Scientist: Which surface of the target, a DUF4189 domain-containing protein from Luteibacter, does this 63-residue minibinder cover?

Colleague: A patch of strands and loops with an adjoining helix, mixing aromatic, proline and charged side chains. The structures and binding outcomes are all computed, with nothing measured.

Scientist: The target sequence is MLASIGIAALITASCAWAQCATGVNTGGGNCVPPDASGMPGYQPAQGNVPPTPAPVWRDTWGAIVIDSATGGAGTVTDRDTKSDAIRDATRDCESHGATGCKVEMTYYNQCAAVAWGVGGHGIARGPDKAKAEDDAMLSCNESASQCKVVYSGCSLARRVQ

The starting binder is MKKMKNSFKELKKFFLKTVKKGGEGGPRQFAAQFESKEELKEFAKYMPKEKKELKEVEKYVKN

Backbone model:
């Protein structure tokens, strides 16, 4: 018991202290309190209240894959990488039996839309669905008639903290 | 100013919502509206009071 208490307490105290039990390790072996300026979750303090860190965001990706010969399509949103978005959207397009699926667009942290008409289609991305749809219609009308929006979707930056 | 996808007024409004107010994906969402870092730098010329914040956005621009 004494050896267990001494070793376990020292190791436990050392592990707790060494592993930043009350703070975050920012690299270089230094510990920083979790409410320090510049840490995740920081917010400006009013008076003596500890600040919380600012929001932390991650990118999300979407892709639009189209078989122009058939009008078949595949789309995905909210993928972690461009490559994942391309892979999954291509699989989605092919799942409908299309054999000529091509990546039309990848996009990150924004919205995209497709408009389709007689003789062509338009595609665009923008800060929201409305802007993406409007620009997709403009693109479609440059080469086609009777254009209408057939798809819009968003892959927006996602809060992780 | 070169031809941009969004008008200057729309970009300024979006900058305020995302970067200044910290909402809607913050600088990562704002950065996506630019096709290159050069396009963002061009926009920044018309926002002299915000140059420091716009400089930090550049690292999130993906071509």
């Amino acid at each position: 018991m004494l050896a267990s208490i001494g070793i376990a307490a020292l190791i436990t105290a050392s592990c707790a202290w060494a592993q930043c039990a009350t703070g975050v390790n920012t690299g270089g072996g230094n510990c920083v309190p979790p409410d320090a300026s510049g840490m995740p979750g920081y917010q400006p303090a009013q008076g003596n209240v500890p600040p919380t860190p600012a929001p932390v965001w991650r990118d999300t990706w979407g892709a639009i894959v189209i078989d122009s010969a058939t009008g078949g399509a595949g789309t995905v949103t909210d993928r972690d990488t461009k490559s994942d978005a391309i892979r999954d959207a291509t699989r989605d397009c092919e799942s409908h039996g299309a054999t000529g699926c091509k990546v039309e667009m990848t996009y990150y942290n924004q919205c995209a839309a497709v408009a389709w008409g007689v003789g062509g289609h338009g595609i665009a991305r923008g800060p929201d669905k409305a802007k993406a749809e409007d620009d997709a219609m403009l693109s479609c009308n440059e080469s086609a008639s009777q254009c209408k929006v057939v798809y819009s979707g968003c892959s927006l930056a996602r809060r992780v903290q | 100013m070169k031809k941009m996808k969004n008008s200057f007024k729309e970009l300024k409004k979006f900058f305020l919502k995302t970067v200044k107010k910290g909402g809607e994906g913050g600088p990562r969402q704002f950065a996506a509206q630019f096709e290159s870092k050069e396009e963002l730098k061009e926009f920044a010329k018309y926002m002299p009071k915000e140059k420091k914040e716009l400089k930090e956005v550049e690292k999130y621009v993906k071509n």

What holds them together?

Colleague: The binder's Phe14 and Gln33 rest on target Pro127, and its Ala32 sits against target Tyr108, Asn109 and Gln110. Binder Glu10, Arg28 and Glu35 form salt bridges with target Lys131, Asp59 and Arg125, respectively.

Scientist: What do the binder loop substitutions p.Lys5Arg and p.Glu35Phe do?

Colleague: The calculation strongly disfavors this mutant, which has no reliable placement. Arginine keeps a positive charge that was already near target Arg125, while phenylalanine removes the acid that paired with it. Either could be responsible.

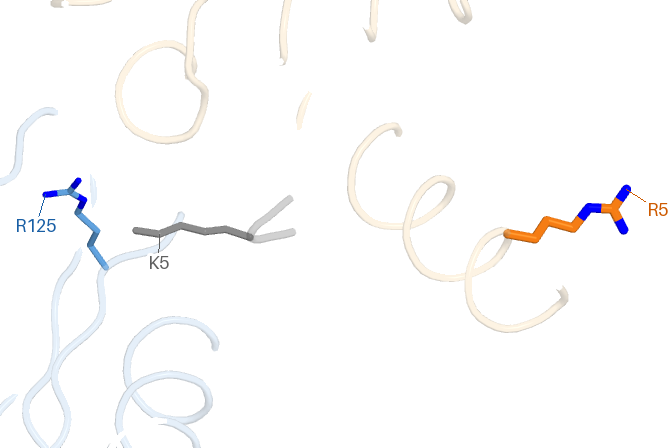
p.Lys5Arg, overlaid on the earlier pose near target Arg125, with old side chain gray, new orange and target blue. Here and below, any dashes link polar atoms that lie close in one sampled model; a bond that most other predictions lack is treated as absent in the text.

Scientist: And p.Asn6Tyr with p.Ala32Ser?

Colleague: That is a much poorer predicted binder. Tyr6 lies against target Pro127 and Lys131, which the loop asparagine only grazed. Ser32, in helix 2, adds hydrogen bonds to the backbone of target Tyr108 and Asn109, but binder Gln29 loses target Leu156 and Ala157.

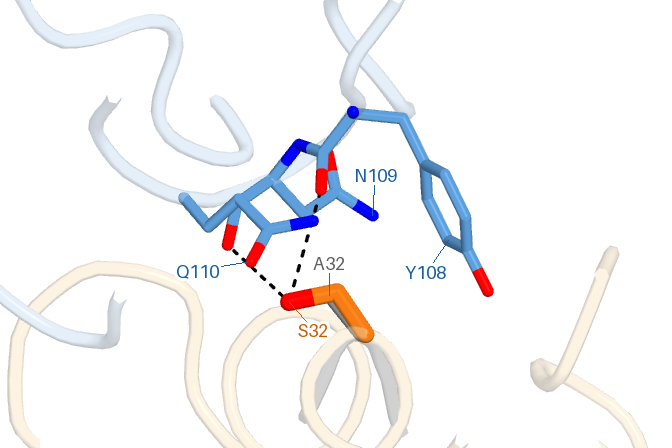
p.Ala32Ser beside target Tyr108, Asn109 and Gln110.

Scientist: What about p.Asn6Tyr alone?

Colleague: It is predicted to impair binding, though less severely, suggesting that serine added to the penalty. Tyr6 still packs and hydrogen-bonds to target Arg125's backbone, while binder Tyr60 loses a backbone bond to target Tyr108. Extra contact need not mean a better fit.

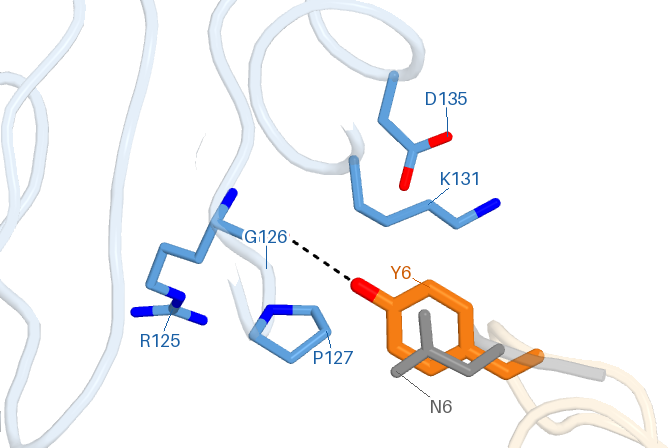
p.Asn6Tyr near target Arg125, Pro127 and Lys131.

Scientist: How does p.Arg28Lys fare in helix 2?

Colleague: The calculation favors it, making it the best design so far. Lysine keeps the salt bridge to target Asp59 and packing on Trp57 and Arg58, but drops the hydrogen bonds to Trp57 and Asn109. Neighboring binder residues may compensate: Pro27 now meets target Trp57, and Gln29 bonds to the backbone of target Asn109 and Ser155.

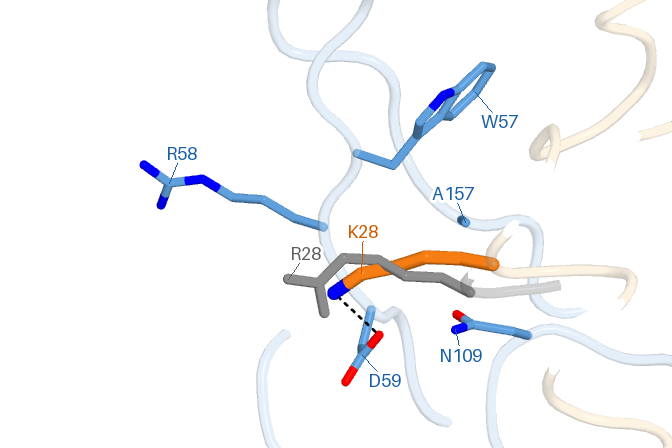
p.Arg28Lys beside target Trp57, Arg58 and Asp59.

Scientist: With Lys28 carried forward, what of p.Thr18Tyr plus p.Ala32Ser?

Colleague: Predicted binding is far poorer, and no pose is dependable. Thr18, in helix 1, had no lasting target contact, while Ala32 lay against target Tyr108 and Asn109. This mutant cannot separate the two effects.

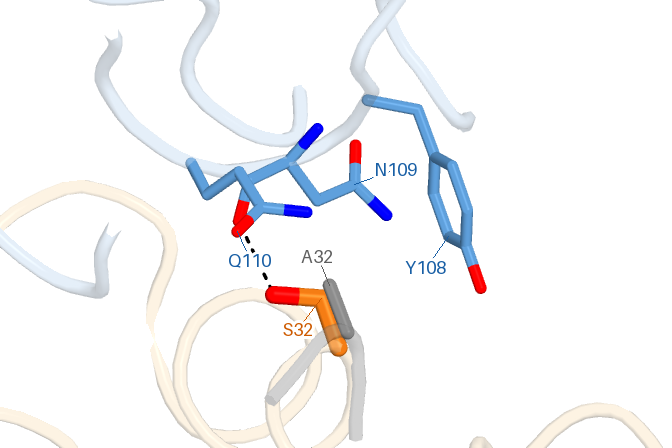
p.Ala32Ser with target Tyr108, Asn109 and Gln110.

Scientist: And p.Glu24Tyr with p.Gln29Leu?

Colleague: They are heavily disfavored by the calculation, again without a trustworthy pose. Both original residues touched target Leu156. Gln29 also hydrogen-bonded to the target backbone at Asn109, Ser155 and Ala157, which a leucine side chain cannot do, so that loss may contribute.

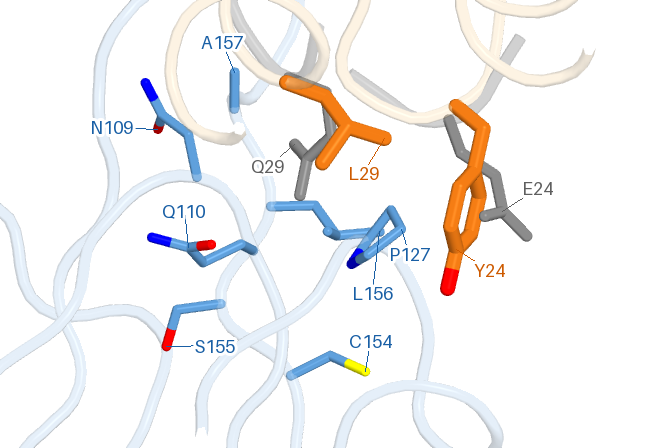
p.Gln29Leu and p.Glu24Tyr near target Asn109, Ser155, Leu156 and Ala157.

Scientist: What happens with p.Asn6Tyr and p.Gly25Pro?

Colleague: The pair is predicted to impair binding greatly, leaving the placement uncertain. Gly25 only brushed target Trp57 and Ala157. Proline might strain the backbone in helix 2, but Tyr6 was already unfavorable in the starting design.

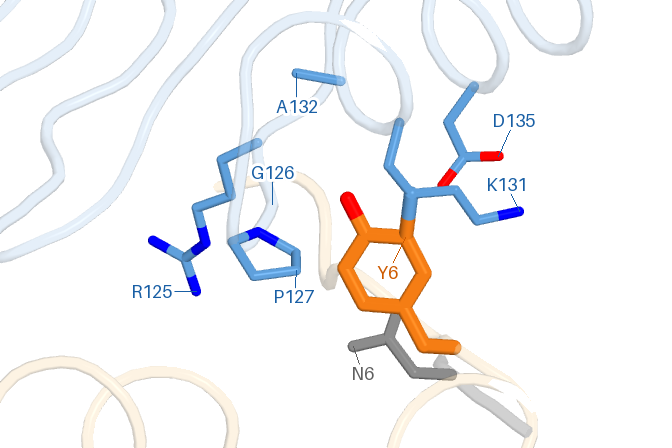
p.Asn6Tyr near target Pro127 and Lys131.

Scientist: And p.Thr18Tyr by itself?

Colleague: It is a much poorer predicted binder than the Lys28 design. Tyr18 gains a hydrogen bond to target Pro127's backbone, and binder Lys28 gains packing on target Ala157. Those gains don't explain the result.

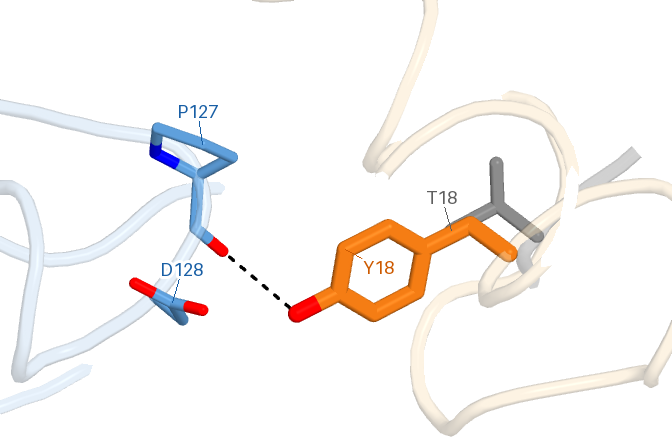
p.Thr18Tyr beside target Pro127 and Asp128.

Scientist: Suppose p.Thr18Tyr comes with p.Lys28Arg?

Colleague: That is predicted to improve binding greatly, and both are carried forward in the best design so far. The pose shifts: Tyr18 packs on target Pro127 and hydrogen-bonds to Asp128, while Arg28 trades the bridge to target Asp59 for packing on Trp57 and Ala157. Binder Phe14 gains target Lys131, and Lys5 engages target Arg125. Since tyrosine was disfavored alongside Lys28, its benefit appears to depend on arginine.

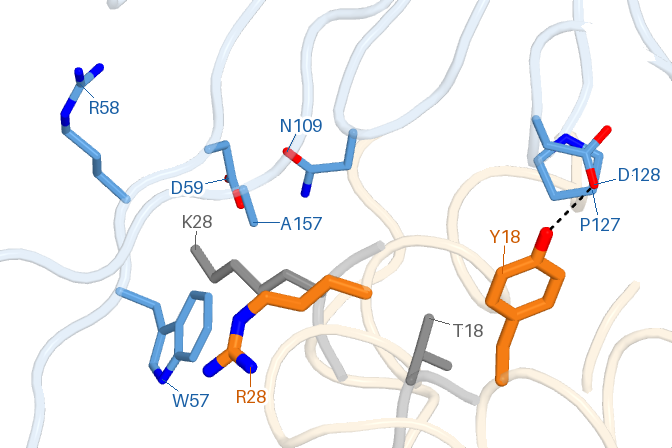
p.Lys28Arg and p.Thr18Tyr with target Trp57, Pro127, Asp128 and Ala157.

Scientist: From there, what about p.Tyr18Leu and p.Gln29Met?

Colleague: The calculation strongly disfavors them. Leu18 hardly reaches target Pro127 and cannot bond to Asp128. Met29 packs on target Asn109 and Leu156 but lacks glutamine's bond to the Pro127 backbone. Both give up polar links, and either may matter.

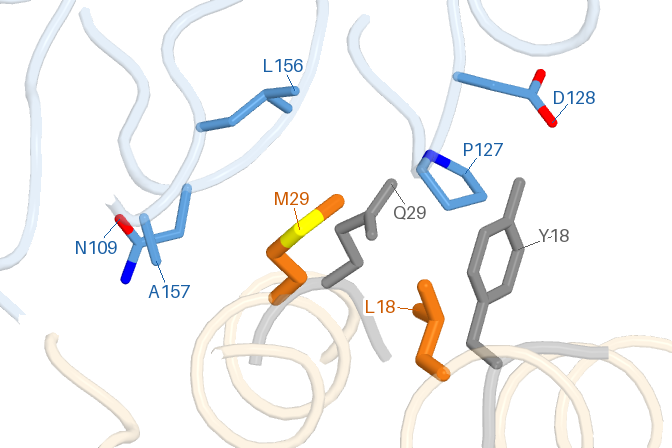
p.Gln29Met and p.Tyr18Leu near target Asn109, Pro127, Asp128 and Leu156.

Scientist: And p.Phe14Met with p.Glu24Lys?

Colleague: This mutant is a far poorer predicted binder. Met14, in helix 1, keeps target Pro127 but loses Lys131. Glu24 lay against target Pro55 and Trp57, whereas lysine only skims Trp57, so packing thins at both ends of the site.

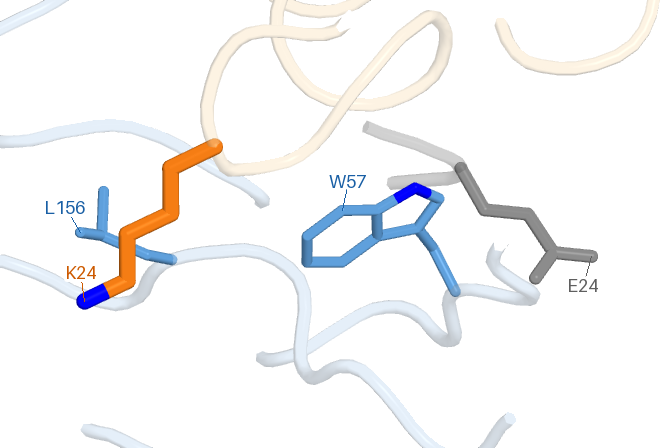
p.Glu24Lys near target Trp57 and Leu156, with the old binder overlaid on the new pose.

Scientist: What does p.Glu24Trp do?

Colleague: Predicted binding suffers badly. Tryptophan still packs on target Pro55 and Trp57, but binder Lys5 and Ala32 each lose a contact with target Arg125. Perhaps the bulky ring nudges the binder out of position.

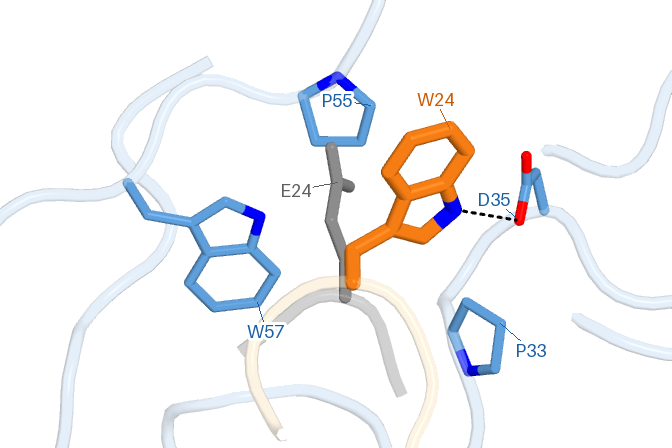
p.Glu24Trp near target Pro55 and Trp57, with the old binder overlaid on the new pose.

Scientist: How about p.Lys5Met and p.Glu10Pro?

Colleague: They are disfavored by a wide margin in the calculation. Met5 gives up lysine's packing and hydrogen bond with target Arg125, and Pro10 loses the salt bridge to target Lys131. Proline may also disturb helix 1, outweighing any relief from removing a like charge near Arg125.

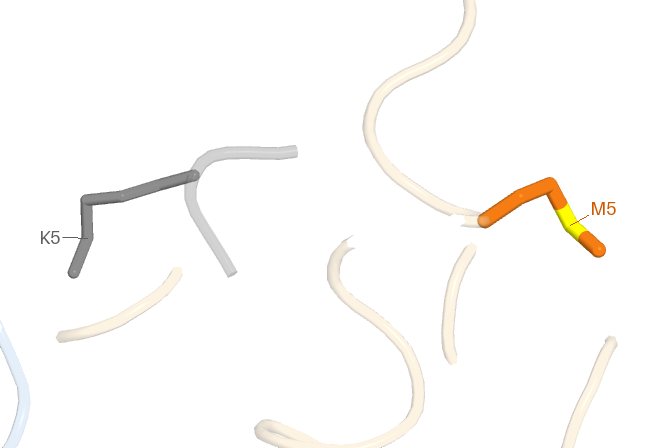
p.Lys5Met, with the old binder overlaid on the new pose and no target residue near enough to draw.

Scientist: And p.Phe14Met alone?

Colleague: It is enough to impair predicted binding greatly. Methionine again reaches target Pro127 but not Lys131, and the salt bridges from binder Glu10 and Lys17 disappear. The broad, rigid ring probably seats helix 1 better than a flexible chain does.

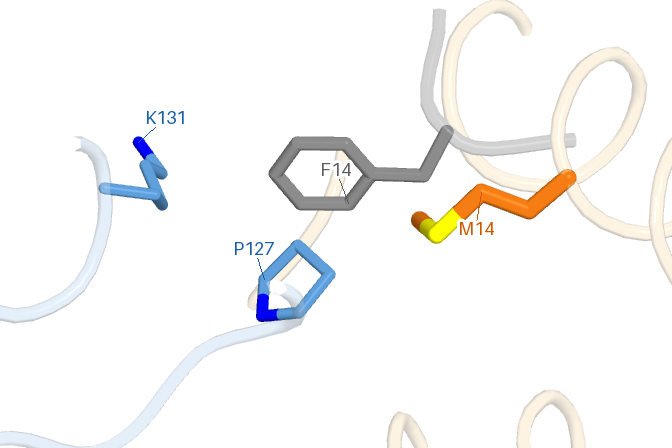
p.Phe14Met beside target Pro127 and Lys131.

Scientist: What comes of p.Lys17Ile?

Colleague: A much poorer predicted binder, with no convincing pose. Lys17 reached from helix 1 to pair with target Asp128. Isoleucine is shorter and uncharged, so the lost salt bridge is a plausible cause.

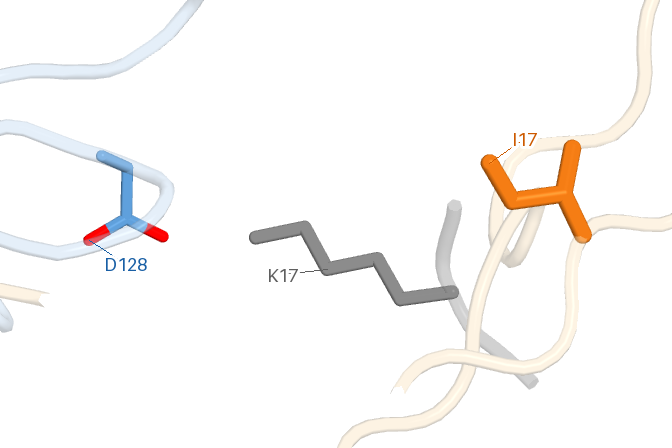
p.Lys17Ile, overlaid on the earlier pose near target Asp128.

Scientist: And p.Tyr18Phe?

Colleague: The calculation strongly disfavors it. Only a hydroxyl is removed, yet both the bond to target Asp128 and the packing on Pro127 go, as does binder Phe14's contact with target Lys131. In this design, the hydroxyl seems to hold the ring in place.

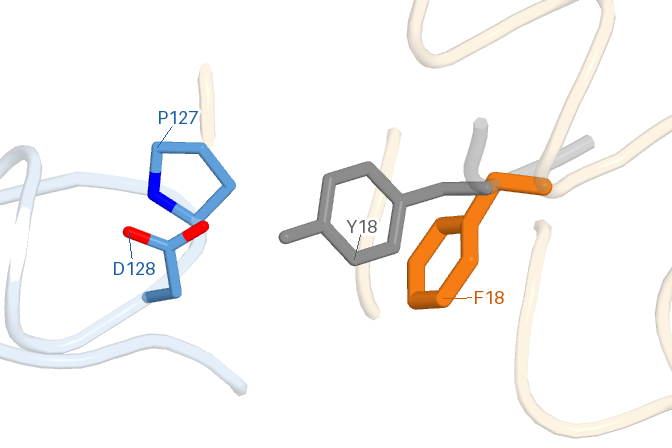
p.Tyr18Phe near target Pro127 and Asp128.

Scientist: What about p.Tyr18Ser with p.Glu24Asn?

Colleague: Together they are predicted to impair binding severely. Neither keeps a stable target contact, and binder Glu10 and Lys17 lose their salt bridges. Serine has a hydroxyl but presumably lacks the reach, though the shorter Asn24 may share the blame.

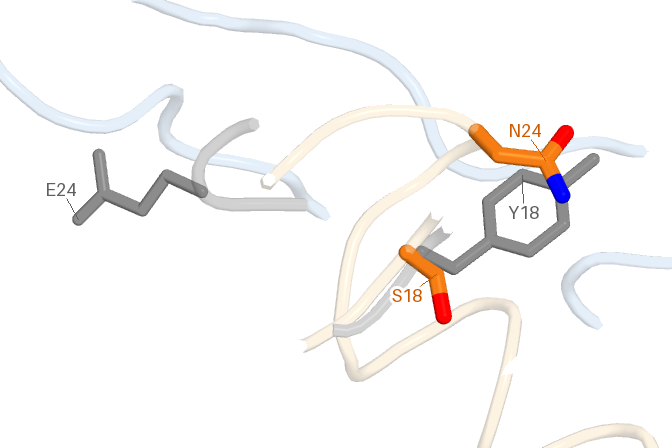
p.Glu24Asn and p.Tyr18Ser, with the old binder overlaid on the new pose and no target residue near enough to draw.

Scientist: Which design comes out best overall?

Colleague: The one with Tyr18 and Arg28, a far better predicted binder than the start, with a confidently modelled interface. Since position 28 returned to arginine, its only net substitution is p.Thr18Tyr.

Its sequence is MKKMKNSFKELKKFFLKYVKKGGEGGPRQFAAQFESKEELKEFAKYMPKEKKELKEVEKYVKN

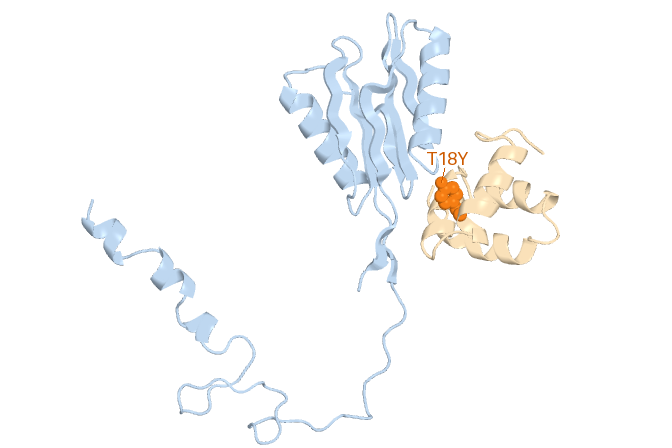
The final complex, with target pale blue, binder pale orange and the changed side chain as orange spheres.

Scientist: So what does this target want from a binder?

Colleague: The predictions favor a helix that covers target Pro127 with two rings: phenylalanine at binder position 14 and tyrosine at 18, its hydroxyl reaching target Asp128. Lys17 and Glu10 complement target Asp128 and Lys131. Tyr18 is favored together with Arg28, which lies on target Trp57 beside binder Glu24.

The favored design also keeps a small Ala32 against target Tyr108 to Gln110, hydrogen-bonding Gln29 and Gln33, Lys5 and Glu35 at target Arg125, and Lys62 at target Asp59, though none of these was varied alone. The predictions argue against tyrosine at 6, tryptophan at 24, methionine at 14, and trading the polar ends of Lys17 or Tyr18 for purely hydrophobic side chains.